Designing a nanobody against a winged helix-turn-helix transcriptional regulator

The target is a bacterial winged helix-turn-helix transcriptional regulator.

Target sequence: MFGENGEKNQSDAKRASRILECLSSPIRLLIVCSLIDGAKNVSAFTSKIGTTKGNISQHLRILEDNGILESEKKGNKVFYSIKNKKIIKLIKEVKKVCQKEKL

Starting nanobody, numbered sequentially along the chain: QVQLVESGGGLVQAGGSLRLSCAASESISSFFVVGWFRQAPGPEREFVATIFMLEGNTYYRNSVKGRFTISRDNAKNTVYLQMNNMKPEDTAVYYCAALTLLSISGDNLEWYWGQGTQVTVSS

Structure prediction before any mutation:
Amino acid sequence: MFGENGEKNQSDAKRASRILECLSSPIRLLIVCSLIDGAKNVSAFTSKIGTTKGNISQHLRILEDNGILESEKKGNKVFYSIKNKKIIKLIKEVKKVCQKEKL
Amino acid sequence: QVQLVESGGGLVQAGGSLRLSCAASESISSFFVVGWFRQAPGPEREFVATIFMLEGNTYYRNSVKGRFTISRDNAKNTVYLQMNNMKPEDTAVYYCAALTLLSISGDNLEWYWGQGTQVTVSS
Repeated sequence: MFGENGEKNQSDAKRASRILECLSSPIRLLIVCSLIDGAKNVSAFTSKIGTTKGNISQHLRILEDNGILESEKKGNKVFYSIKNKKIIKLIKEVKKVCQKEKL
Repeated sequence: QVQLVESGGGLVQAGGSLRLSCAASESISSFFVVGWFRQAPGPEREFVATIFMLEGNTYYRNSVKGRFTISRDNAKNTVYLQMNNMKPEDTAVYYCAALTLLSISGDNLEWYWGQGTQVTVSS
């Protein structure tokens, strides 16, 4: 039985807050940035970001649970990609804000 | 542009210690990540140790955990790698590297790299 309230009214504020909270972590931001080019498995991140496989796996799970990433199993490997391409536009706007503050 | 200068490399006997230094041209507190990578004779440059500047969390390659320690001195604008109980397999060119948000352009994650410092561990 679905709840009477549904998710619409409460979820707008909570979803926006969750997205911002997820992207406020430096490592999660770097993970999402590294996925702009396409899907990657966990081992691609360790060499690129310079951290452990366990740390990357923890953050990928958080990003997937919050709807920022999605995963696909191919053989014995799991590949992650950006679920909502509008996240890419959001990151680019954040970079513009940081650049303008230096002007 | 960001410039990173490594020092402290050299020859050391197995079991010995070295401390590498990485001086940055910009404040290290402005970086997301600063760390050390190394390249031995062979195929790939590998992660050794990193420090995430905002939270202070440190991460190590398993083979160096417990022997190497990454640290920082914000006043001296320097990141260090203390390497203890060194082994012949630690022989490599060690590179200091840094990421900022603004270095995410084109390829999305563009590390700034130092020129590297040779570390040789004799048996």

All structures and effects on binding described here were computed, and none was measured.

Round 1 made F32->A in the nanobody's CDR1, where the phenylalanine lay against the target's P26, L29 and L30. The mutation was predicted to be harmless but no help, so the starting design remained the running best. Alanine reached only L30. CDR3 gained some contacts and lost others, a rearrangement that may have compensated for the missing ring.

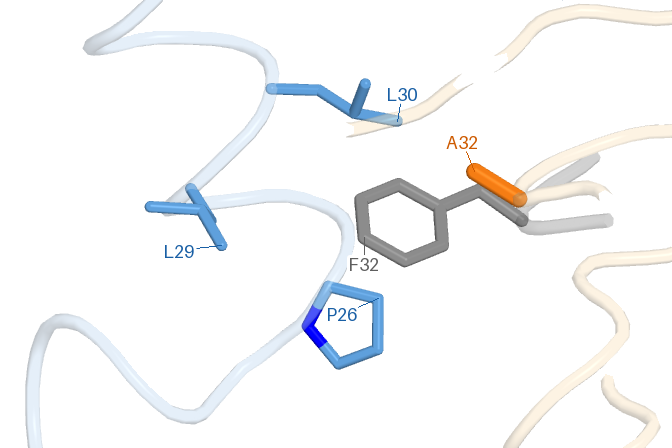
F32->A beside target P26, L29 and L30, with the old side chain gray, the new one orange and target residues blue. Here and below, any dashes link polar atoms that lie close in one sampled model; some don't hold up in repeat predictions, and the text doesn't count them.

Round 2 tried L99->T, replacing a CDR3 leucine that rested on target L30. Predicted affinity held steady, and the mutation was set aside. Threonine hardly reached L30, but the nanobody's F52 now did, perhaps covering the gap.

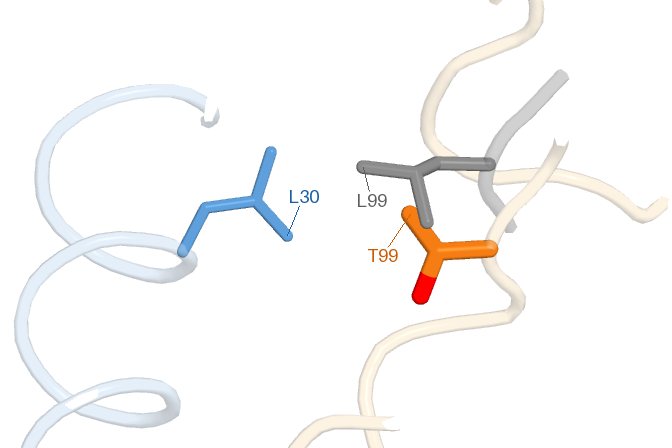
L99->T with target L30.

In round 3, L109->V shortened a CDR3 side chain touching target L30, S34 and K48. It came out level in the prediction and was not kept. Valine retained only K48, while new contacts from the nanobody's L101 and G106 to target C33 may have offset the loss.

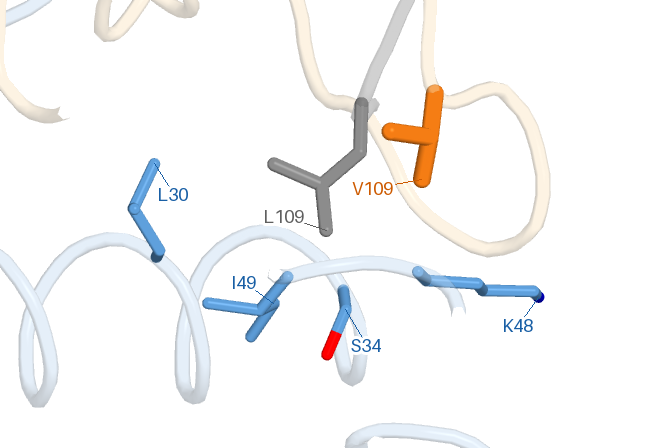
L109->V with target L30, S34, K48 and I49.

Round 4 tested E55->T in CDR2, where glutamate only grazed target P26. The predicted effect was neutral, leaving the running best unchanged. Threonine sat more closely on the proline, but this small contact apparently added little.

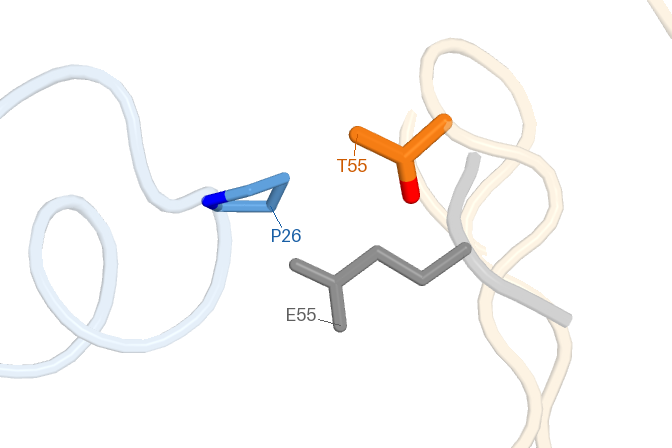
E55->T next to target P26.

Round 5 combined I104->L/W111->Y in CDR3. I104 touched target L30 and C33 and hydrogen-bonded through its backbone to K95, while W111 lay on target K48 and I49 and bonded to the K48 backbone. The pair scored about even with the running best and was dropped. Leucine touched L29 and C33 without the K95 bond, and tyrosine bonded to the backbones of both K48 and I49, so gains and losses may have balanced.

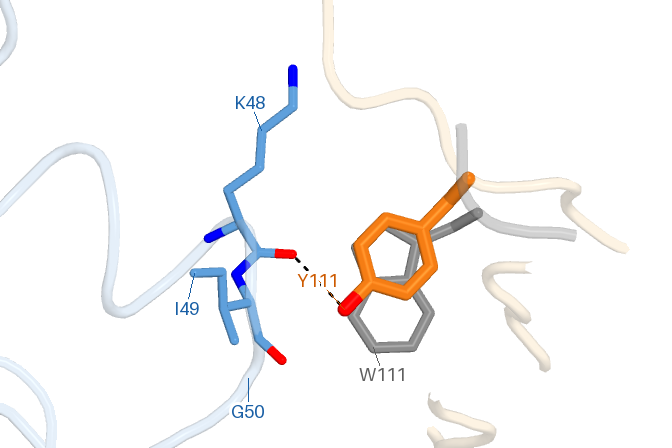
W111->Y with target K48, I49 and G50.

Round 6 introduced Y59->L in CDR2. The tyrosine contacted target T51 and N55 and formed a hydrogen bond with N55. Predicted affinity fell sharply, and the mutation was rejected. The model could no longer place the nanobody with confidence. Leucine has neither the ring nor the hydroxyl, and either could have been important.

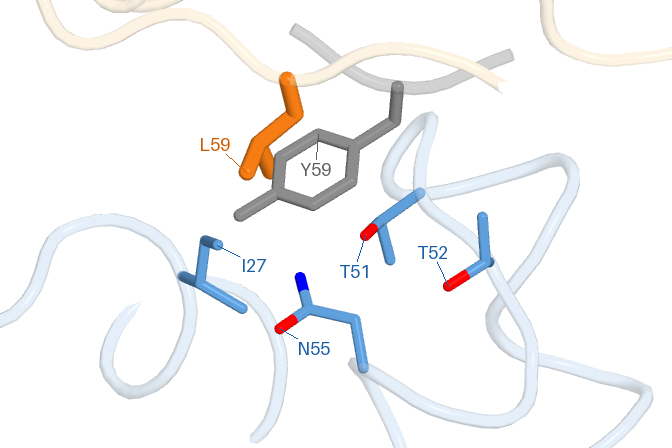
Y59->L with target I27, T51, T52 and N55.

Round 7 made T50->Y at a CDR2 threonine that sat against target G50 and hydrogen-bonded to its backbone. This was predicted to be very harmful and was discarded. Again no reliable binding arrangement emerged. A residue so close to the target's main chain probably had no room for a large ring.

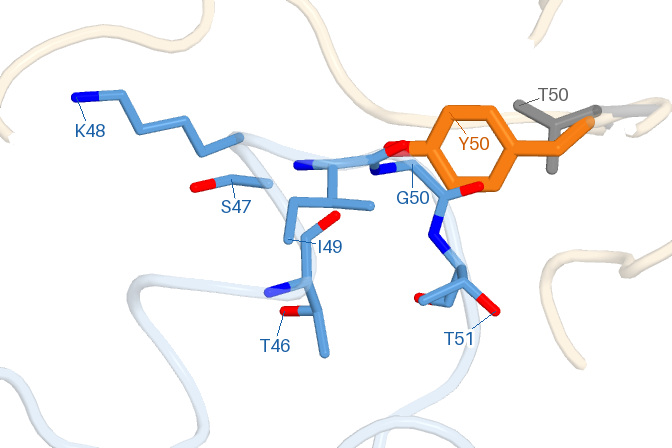
T50->Y laid onto the earlier design's pose, with the target stretch from T46 to T51.

Round 8 paired V33->I/F52->Y. V33 in CDR1 was at the edge of contact with target L30 and I49, and F52 in CDR2 rested on target I27 and I49. Predicted affinity barely moved, and neither mutation was retained. Isoleucine reached L30, and tyrosine kept I27 while bonding to the I49 backbone. The nanobody's L109 and W111 each lost a contact, possibly cancelling those gains.

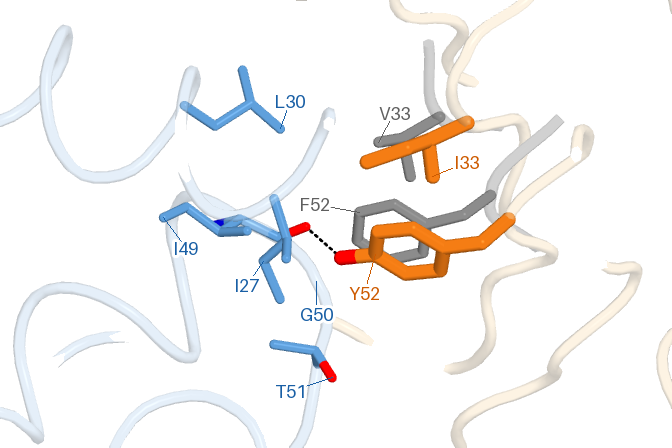
V33->I/F52->Y with target I27, L30, I49, G50 and T51.

Round 9 took F52->Y alone, again replacing the ring on target I27 and I49. It came out neither ahead nor behind in the prediction, so the starting design stood. Tyrosine touched P26, I27 and L30 and bonded to the I49 backbone. More contacts did not mean a better design, perhaps because burying a hydroxyl costs about as much as its hydrogen bond returns.

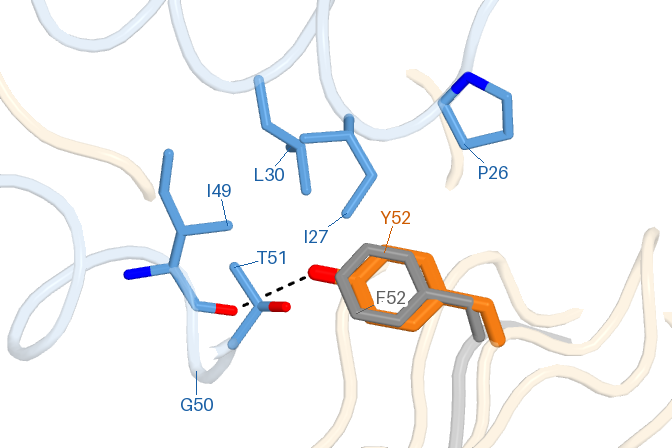
F52->Y with target P26, I27, L30, I49, G50 and T51.

Round 10 tried F52->H/L101->F, changing the same CDR2 ring along with a CDR3 leucine that touched target K95. The pair came out ahead in the prediction and became the running best. Histidine traded the hydrophobic contacts for a hydrogen bond to the target's G50 backbone, and phenylalanine spread across target L29, V94, K95 and C98. Either the new bond or the broader nonpolar contact could explain the gain, since the two arrived together.

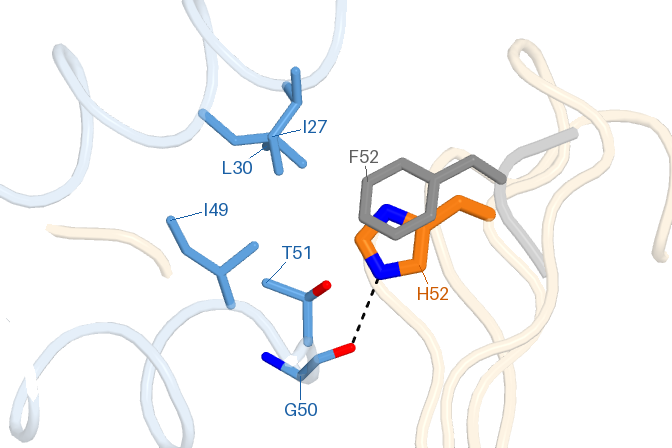
F52->H with target I27, L30, I49, G50 and T51.

Round 11 made L54->N in CDR2, where leucine leaned on target P26. The predicted effect was negative, and leucine stayed. Asparagine still touched P26, but a polar amide is probably a poorer partner for proline's nonpolar ring. The backbone bond from nanobody I104 to target K95 also disappeared.

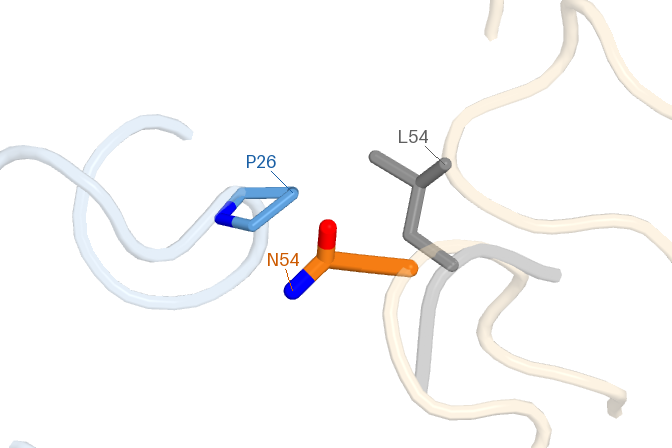
L54->N against target P26.

In round 12, N108->G removed a CDR3 side chain that only brushed target D37 and K48. Predicted affinity rose, and the mutation joined the running best. Glycine lay loosely near target C33 and I36, and a few contacts elsewhere were lost, so contacts did not explain the gain. Glycine may have let the loop adopt a less strained shape.

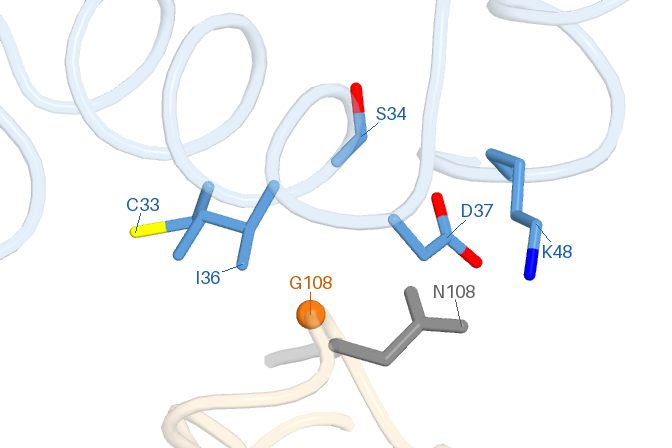
N108->G with target C33, S34, I36, D37 and K48.

Round 13 tested H52->F/G108->D, replacing the histidine bonded to target G50 and the glycine near target C33 and I36. The variant scored far below the running best and was abandoned. Phenylalanine returned to I27 and I49 without the hydrogen bond. Aspartate formed a salt bridge with target K48 but also approached the negatively charged D37, and nanobody L109 lost L30 and C33. Charge repulsion, a stiffer loop and the missing bond were all plausible causes that this round could not separate.

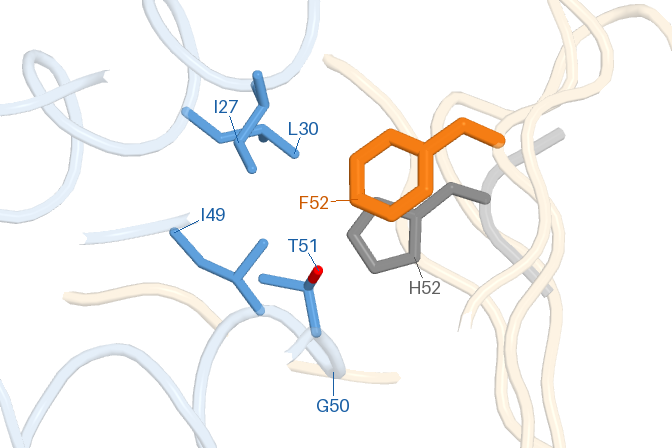
H52->F with target I27, L30, I49, G50 and T51.

Round 14 made L102->D in CDR3, where leucine by now scarcely touched target K95 and Q99. It was predicted to be helpful and was carried forward. Aspartate made little direct contact either, but the nanobody's F32, I104 and W111 gained contacts with target P26, L29 and G50, respectively. A negative charge may suit this lysine-rich end of the target, although no salt bridge appeared.

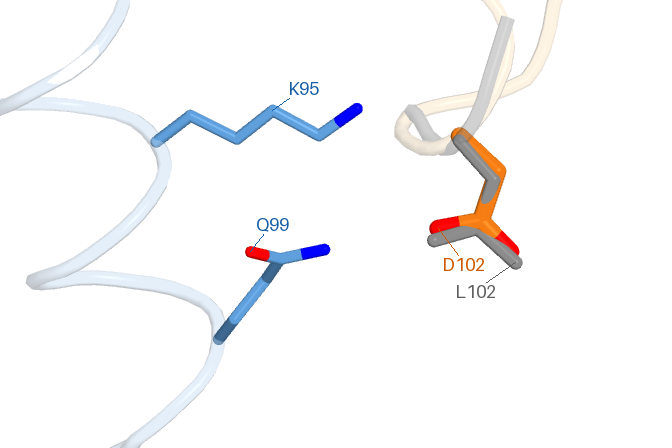
L102->D near target K95 and Q99.

Round 15 introduced F101->G, removing a CDR3 ring that now lay on target K95, C98 and Q99. The variant came out behind in the prediction, so phenylalanine was kept. Glycine barely reached K95, suggesting that the ring's coverage of this helix mattered.

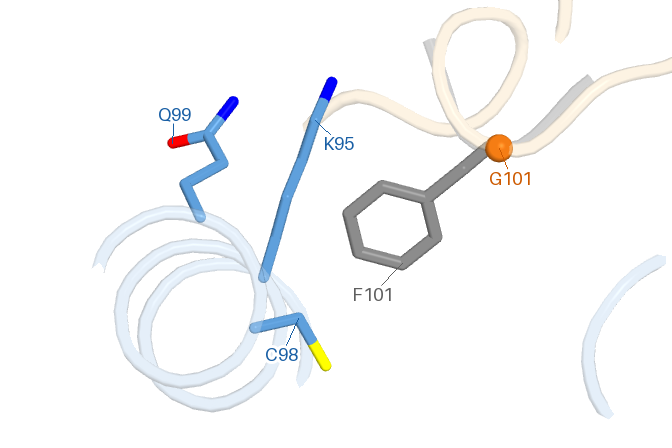
F101->G with target K95, C98 and Q99.

Round 16 tried F32->I at the CDR1 ring touching target P26 and L30. Predicted affinity fell, and the running best stood. Isoleucine held only L30, and the nanobody's I104 and W111 lost their recent contacts with target L29 and G50. Alanine had also lost P26 in round 1 without penalty, so the cost may have come from isoleucine's branched shape or from the changed design around it.

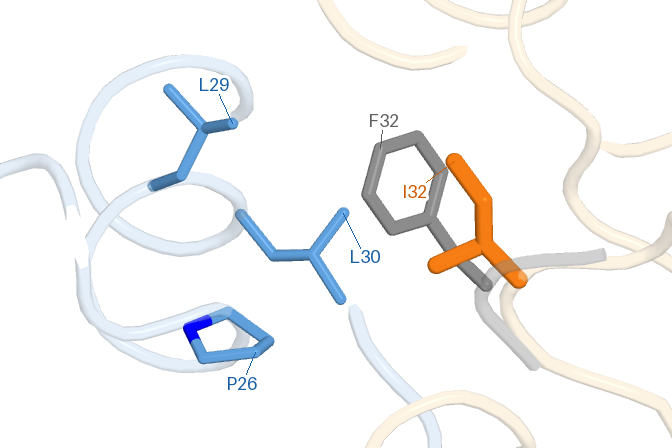
F32->I with target P26, L29 and L30.

Round 17 combined L99->M/G106->V in CDR3. L99 rested on target L30, and G106 lay just within reach of target I36, I88 and K92. The pair was predicted to be harmful and was not adopted. Methionine kept L30 and valine met K92, but nanobody I104 and W111 again lost L29 and G50. Either mutation could have displaced the loop.

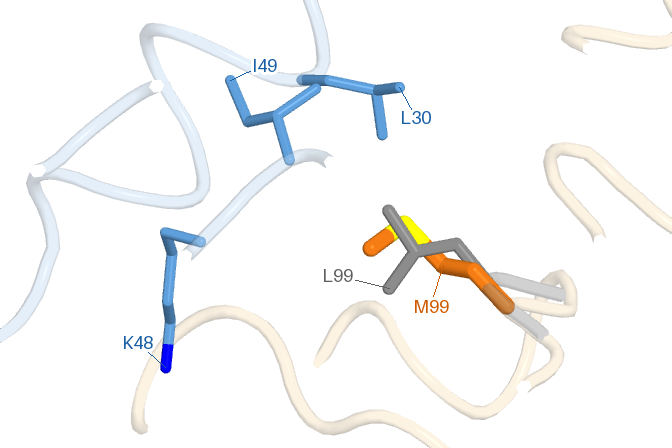
L99->M with target L30, K48 and I49.

Round 18 made S105->Y in CDR3, where serine was in only faint contact with target I36 and K95. It scored below the running best and was left out. Tyrosine lay against target I91 and K95, but nanobody F101 lost K95 and Q99, and L99 lost target L30. The new ring seemed to gain its place at its neighbors' expense.

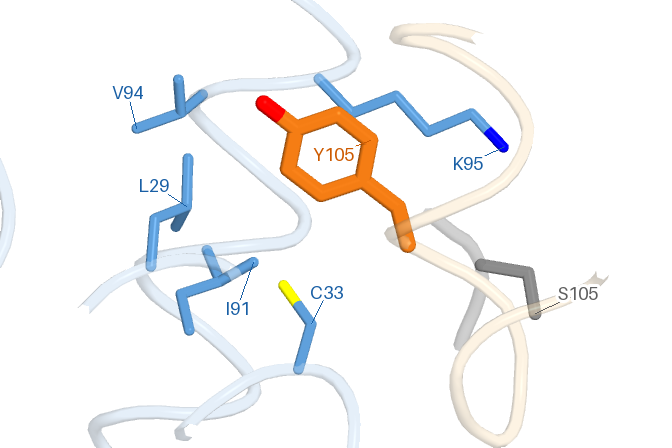
S105->Y with target L29, C33, I91, V94 and K95.

The best design overall was the one reached in round 14, carrying F52->H/L101->F/L102->D/N108->G. It came out far ahead of the start in the prediction, with a confidently modelled interface.

Final nanobody: QVQLVESGGGLVQAGGSLRLSCAASESISSFFVVGWFRQAPGPEREFVATIHMLEGNTYYRNSVKGRFTISRDNAKNTVYLQMNNMKPEDTAVYYCAALTFDSISGDGLEWYWGQGTQVTVSS

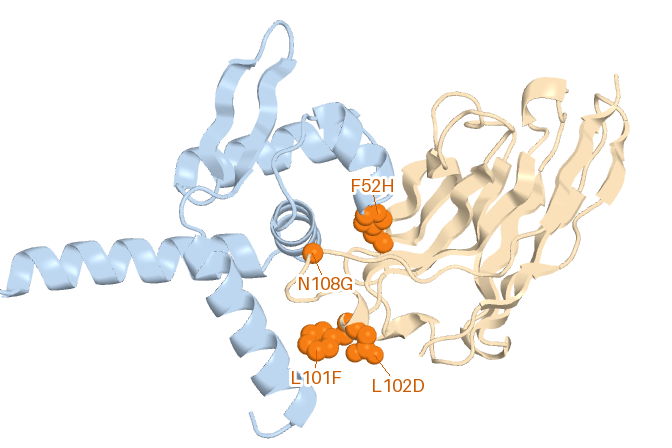
The final complex, with the target pale blue, the nanobody pale orange and the side chains that differ from the start as orange spheres.

For this target, the predictions favor a binder that combines nonpolar packing with a few well-placed hydrogen bonds. Around target K48 to N55, that means a small polar residue at binder position 50, tyrosine at 59 and an aromatic hydrogen-bond donor at 111, with framework F37 and F47 alongside on target S47, G50 and T51. Histidine at 52 belonged to the best design, though its own contribution was never isolated. The target helix bearing P26, L29, L30 and C33 is best met by hydrophobic side chains at binder positions 32, 54, 99, 104 and 109, although 32, 99 and 109 each tolerated a smaller residue in the starting design. Near target K95 to Q99, the predictions favor phenylalanine at binder position 101 and aspartate at 102, with glycine at 108 farther along the loop.

The predictions argue against a bulky ring at binder position 50 or 105, leucine at 59, asparagine at 54, isoleucine at 32 and glycine at 101. Enlarging 106 and placing an acid at 108, near target D37, also call for caution, though each was tested only alongside another mutation.